Side-chain changes in a nanobody against a Cellulosimicrobium DUF6318 domain-containing protein

Target: MERDDAEGAAAAAEYFLELYPYVMATGDTADWEAMSHSQCDTCSDFLEQARTISLRDDVFSGGTVAATVDEPGRYVRDEATGLQPLDLTFEQEPISIVDRDGAEVFSTSMESDTRRVEMGTLDGEWIVVTIGEIPS

Starting nanobody: QVQLVETGGGLVQAGGSLRLSCATSGFTLSKSFMGWYRQAPGKERELVASIDVDGRTYYADSVKGRFTISRDNAKNTISLEMNSLKPDDTAVYYCNILHSSGAFLSNWGQGTQVTVSS

The site combines a helical stretch of the target, from Asp41 to Arg56, with nearby strands and loops that carry Asp99, Val105, Phe106 and Arg115. Numbering runs sequentially along each chain and follows no antibody scheme. All structures and outcomes here are computed from models of the interface, not measured. Each variant is compared with its parent, the best design so far.

1. What does F104W do in CDR3? Prediction: The change is neutral and is not kept. Phe104 only grazes the target, whereas tryptophan packs against target Leu17, Tyr20, Phe46, Val65 and Phe90 and hydrogen-bonds to Gln92. Binder Ala103 loses its backbone hydrogen bond to target Arg115, which may offset the gain.

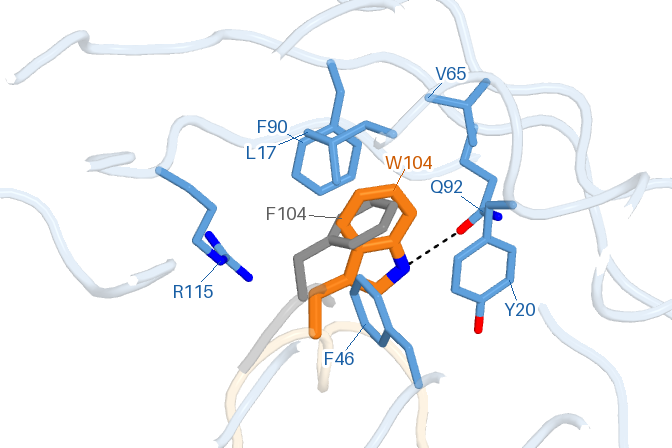
F104W, with the old side chain gray, the new one orange and target residues, including Tyr20, Phe46 and Gln92, blue. In every panel, a dashed line is a polar contact in that particular model; the discussion ignores those that don't recur across predictions.

2. How does S100E/G102K in CDR3 fare? Prediction: The modelled interface deteriorates, and the parent stays. Ser100 lightly touches target Gln49, and Gly102 brushes target Tyr20, Phe90, Gln92 and Glu111. The variant has no reliable placement. Two long, charged side chains may be hard to accommodate, but neither can be singled out.

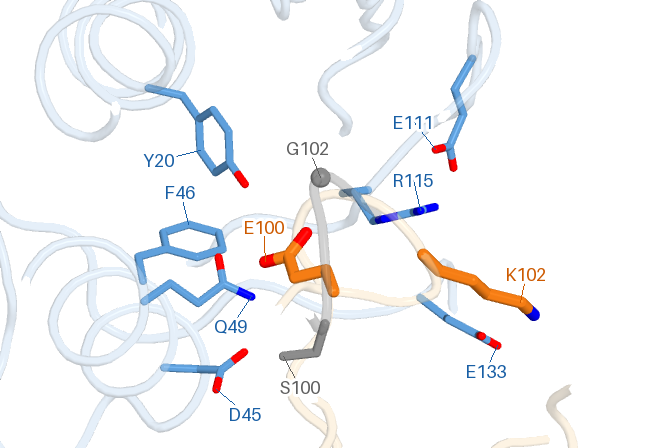
S100E/G102K with target Tyr20, Gln49 and Glu111.

3. What follows from H99R in CDR3? Prediction: It is deleterious and is dropped. His99 rests against target Phe106, but with arginine the complex cannot be modelled with confidence. A long, charged side chain plausibly suits this greasy neighborhood poorly.

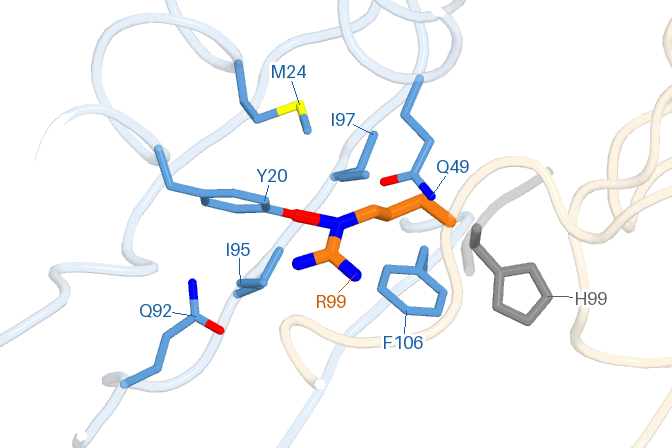
H99R with target Tyr20, Ile97 and Phe106.

4. What about L98N/S101L, also in CDR3? Prediction: The pair is deleterious and is set aside. Leu98 packs against target Thr52, while Ser101 skims residues including target Tyr20, Ile95 and Phe106. No dependable binding geometry emerges, so lost nonpolar packing at 98 and crowding at 101 remain only possibilities.

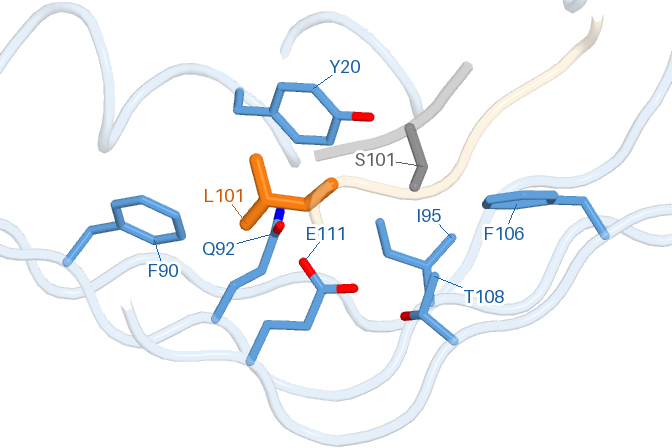
S101L, laid onto the parent's pose, with target Tyr20, Ile95 and Phe106.

5. How does H99F affect the interface? Prediction: The modelled interface improves greatly, and this variant becomes the parent. Where histidine packs only against target Phe106, phenylalanine also reaches target Gln49, Ile53 and Ile97. A nonpolar ring seems well matched to this largely hydrophobic patch. Elsewhere, binder Arg45 gains a salt bridge to target Asp41, and the binder Ala103 backbone hydrogen-bonds to target Glu111.

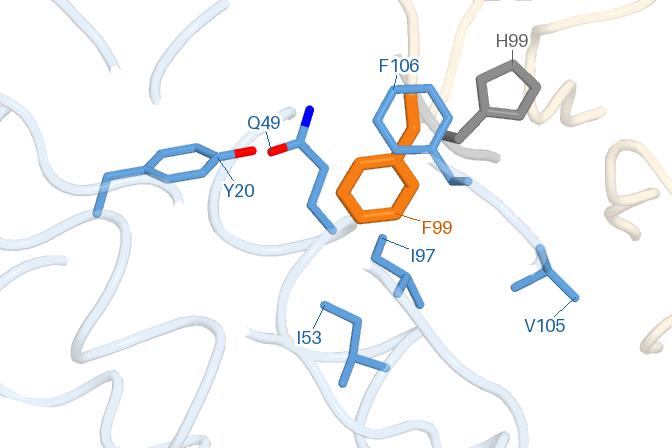
H99F with target Gln49, Ile53, Ile97 and Phe106.

6. What happens with Y58K in CDR2? Prediction: The modelled interface deteriorates, so Tyr58 stays. Tyrosine just touches target Arg56, while lysine presses against it, probably with repulsion between the positive charges. Binder Arg45 also loses its salt bridge.

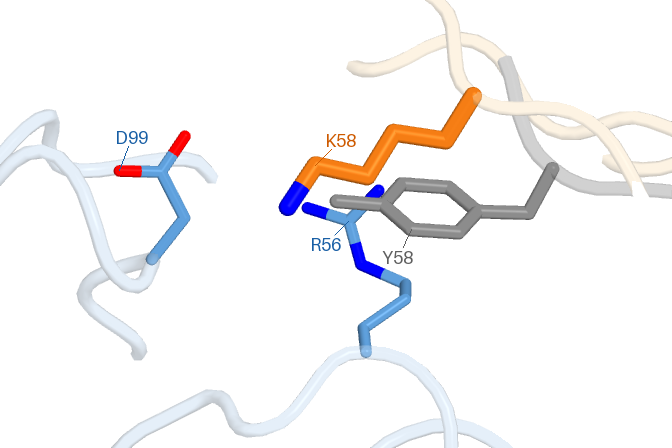
Y58K with target Arg56 and Asp99.

7. And Y58P? Prediction: Proline is deleterious and is not adopted. Like tyrosine, it makes only slight contact with target Arg56, and the contacts do not explain the decline. Proline might strain the binder's backbone, or the aromatic ring missing from both variants might matter.

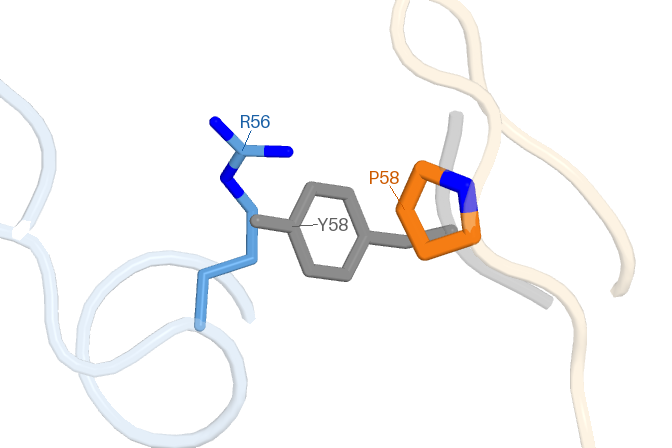
Y58P with target Arg56.

8. What does V53T do in CDR2? Prediction: It makes no appreciable difference, and the parent stands. Valine packs against target Val105, whereas the similarly shaped but more polar threonine only brushes Val105 and Phe106. That small loss of packing appears tolerable.

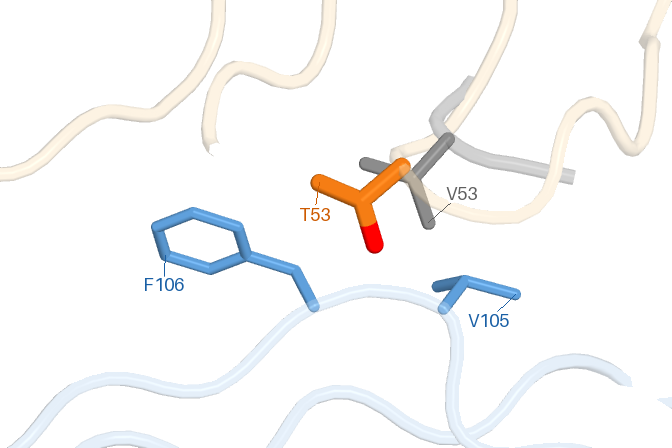
V53T with target Val105 and Phe106.

9. How does V53I/D54S/L105M, spanning CDR2 and CDR3, fare? Prediction: The combination is beneficial and becomes the parent. Binder Ile53 extends valine's packing from target Val105 to Glu104 and forms a backbone-to-backbone hydrogen bond with Val105. Ser54 hydrogen-bonds to the backbone of target Glu104, which Asp54 hardly touches; removing a negative charge near this acidic loop may also help. Met105 retains leucine's contacts with target Arg115 and Glu133 but not Gly132. The three contributions cannot be separated.

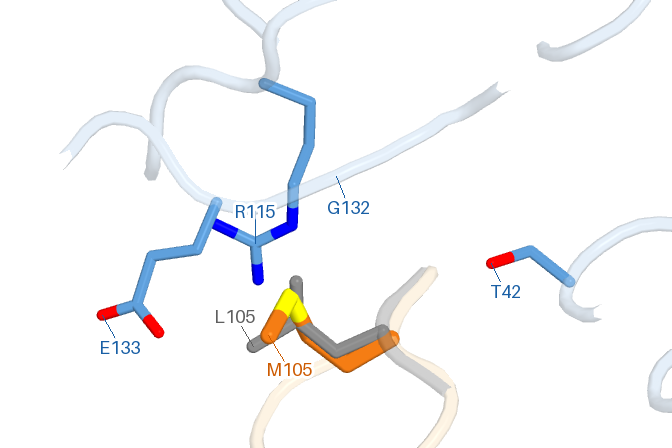
L105M with target Thr42, Arg115, Gly132 and Glu133.

10. What comes of I53T/F99H/A103G? Prediction: The modelled interface deteriorates sharply, and all three are discarded. Thr53 still contacts target Val105 but no longer Glu104, and binder Ser54 loses its hydrogen bond. Gly103 keeps the backbone bond to target Arg115 but lacks alanine's packing against Phe90. His99 touches the same four residues as Phe99, though its more polar ring may suit them less. Variant 5 makes this reversal a suspect, without isolating it here.

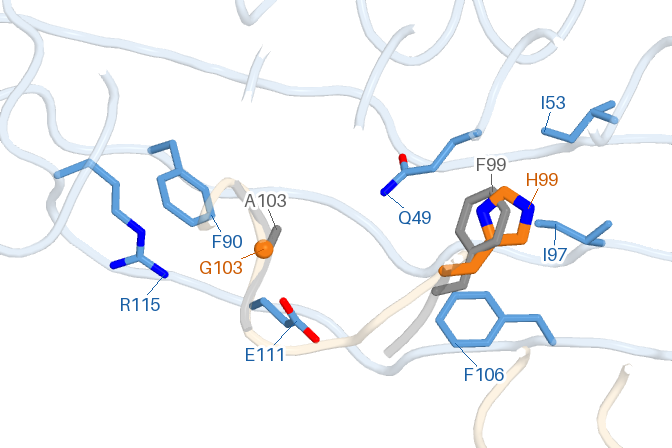
F99H and A103G with target Ile53, Phe90, Ile97, Phe106 and Arg115.

11. What is the effect of F99K? Prediction: It is strongly deleterious, so Phe99 remains. Lysine hydrogen-bonds to target Tyr20 and still packs against Gln49 and Phe106, but gives up Ile53 and Ile97. Together with the arginine and histidine results, this suggests that nonpolar packing matters more here than polar bonding.

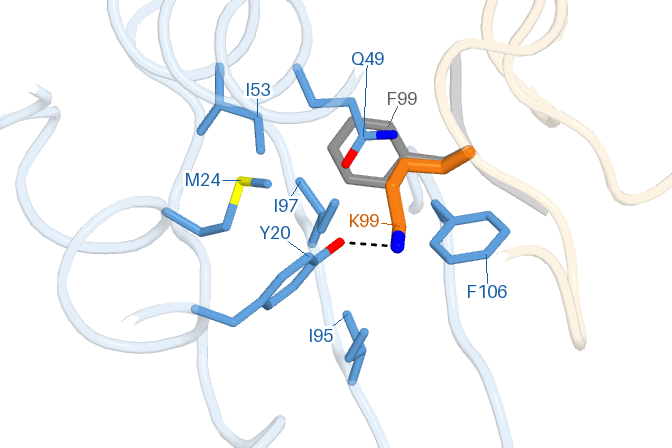
F99K with target Tyr20, Ile53, Ile97 and Phe106.

12. What does F104W do in the current parent? Prediction: The effect is again neutral, and Phe104 stays. Phenylalanine by now packs against target Leu17, Tyr20, Phe46, Val65 and Phe90. Tryptophan adds Gln92, but the backbone bonds from binder positions 103 and 104 to target Arg115 disappear. The pocket seems to accept either ring.

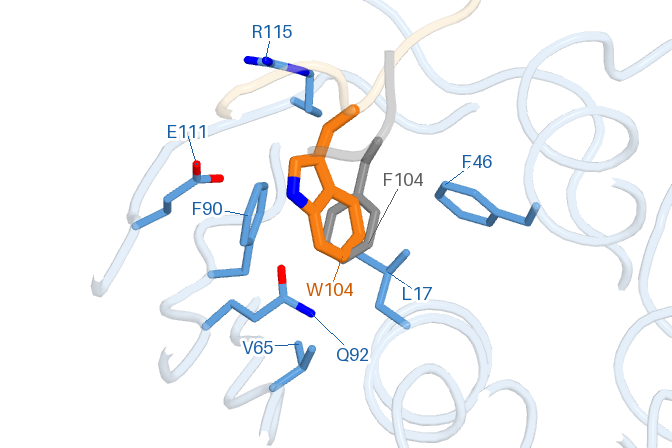
F104W with target Leu17, Phe46, Val65, Phe90 and Gln92.

13. What about S100T in CDR3? Prediction: The modelled interface is essentially unchanged, and the change is not kept. Both side chains merely graze target Phe106, so the extra methyl group apparently finds little to do.

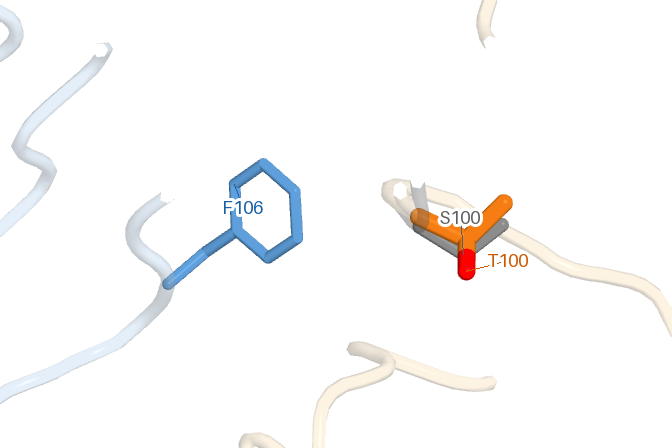
S100T with target Phe106.

14. How does S100G/G102N fare? Prediction: The modelled interface improves, giving a new parent. Gly100 touches target Phe106 as lightly as serine does. Asn102 loses glycine's backbone bond to target Glu111 and only brushes Glu111 and Arg115, so local contacts do not explain the gain. Elsewhere, binder Arg56 gains a salt bridge to target Asp101, and binder Leu98 packs against target Gln49. The pair may let the loop settle differently.

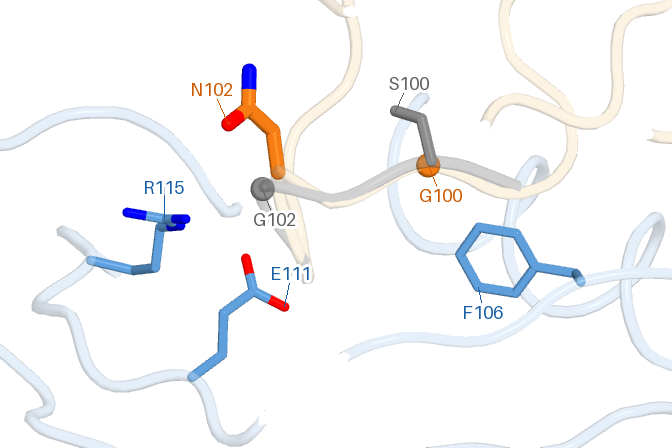
S100G/G102N with target Phe106, Glu111 and Arg115.

15. What follows from D52I in CDR2? Prediction: A large deterioration follows, and Asp52 is retained. Aspartate forms a salt bridge with target Arg56 and packs against Val105, while lying near the like-charged target Asp99. Isoleucine keeps only the packing, and binder Arg45 loses its bridge too. Pairing with target Arg56 probably outweighs any repulsion from Asp99.

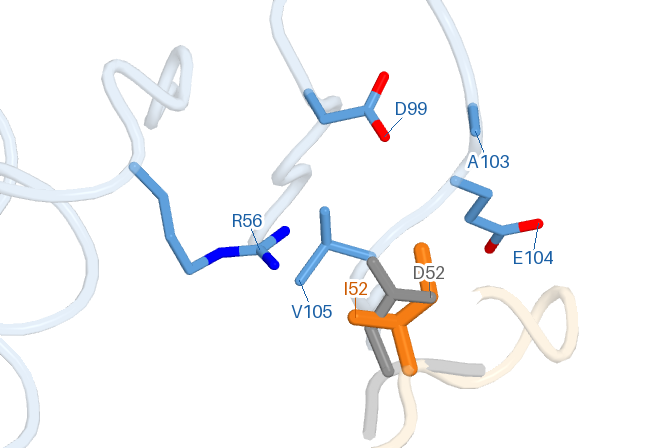
D52I with target Arg56, Asp99 and Val105.

16. What does T57I/N102R do across CDR2 and CDR3? Prediction: The pair is deleterious and is dropped. Ile57 loses threonine's faint contact with target Arg56. Unlike asparagine, Arg102 forms salt bridges with target Asp113 and Glu133, but it lies near the positive Arg115. Binder Ile53 loses its backbone bond, and binder Arg56 trades its bridge to target Asp101 for one to Asp58, close to the target's own Arg56. These disturbances may outweigh the new bridges; neither change is tested alone.

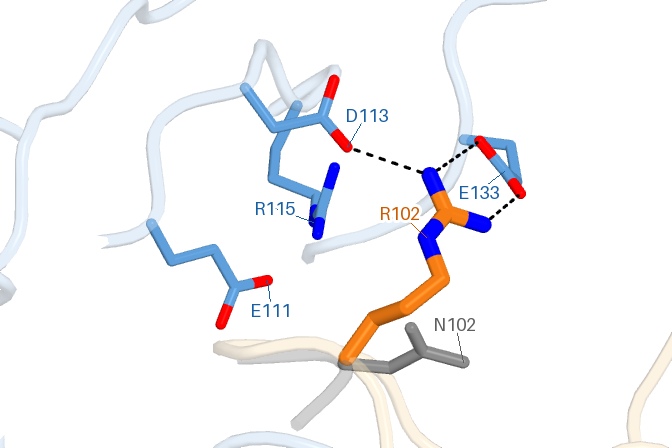
N102R with target Glu111, Asp113, Arg115 and Glu133.

17. What happens with R56V in CDR2? Prediction: It is neutral, and the parent stays. Binder Arg56 forms salt bridges with target Asp99 and Asp101, whereas valine scarcely touches target Arg56 and Asp99. The contacts do not explain this tolerance, though such bridges may be worth little if exposed to water.

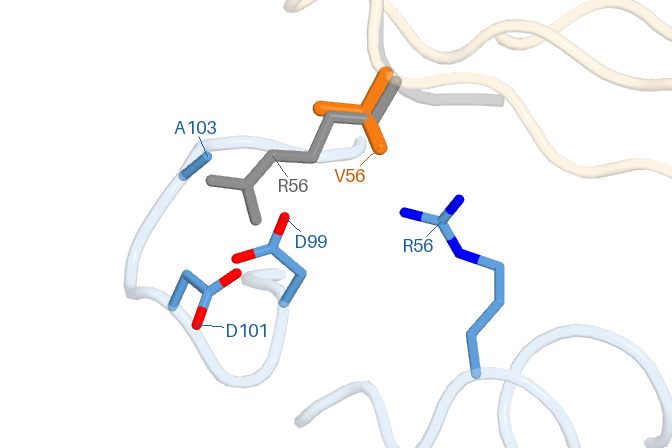
R56V with target Arg56, Asp99 and Asp101.

The best design overall is variant 14, carrying V53I/D54S/H99F/S100G/G102N/L105M. Its interface is confidently modelled and is predicted to be far better than the starting one.

Final nanobody: QVQLVETGGGLVQAGGSLRLSCATSGFTLSKSFMGWYRQAPGKERELVASIDISGRTYYADSVKGRFTISRDNAKNTISLEMNSLKPDDTAVYYCNILFGSNAFMSNWGQGTQVTVSS

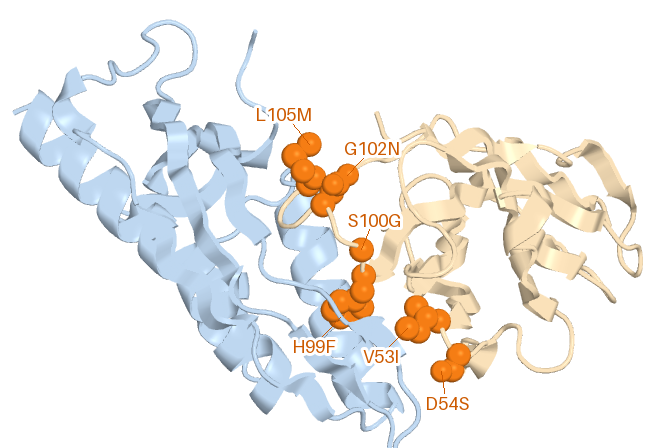
The final complex, with the target pale blue, the binder pale orange and side chains that differ from the start as orange spheres.

What does this target want from a binder? The predictions most clearly favor phenylalanine at binder position 99, against target Ile53, Ile97 and Phe106, and aspartate at 52, paired with target Arg56. Either phenylalanine or tryptophan serves at 104, in the pocket around target Tyr20, Phe46 and Phe90. Binder Ile53 and Ser54, along target Glu104 and Val105, are favored as a group with Met105, as are Gly100 and Asn102 as a pair.

The models argue against positive charge at 99, lysine or proline in place of Tyr58, and isoleucine in place of Asp52. Both variants with a long, positive side chain at 102 also fare worse, though each carries a second change. Salt bridges need judging individually: removing the one from binder Asp52 is predicted to be costly, while those from binder Arg56 appear dispensable.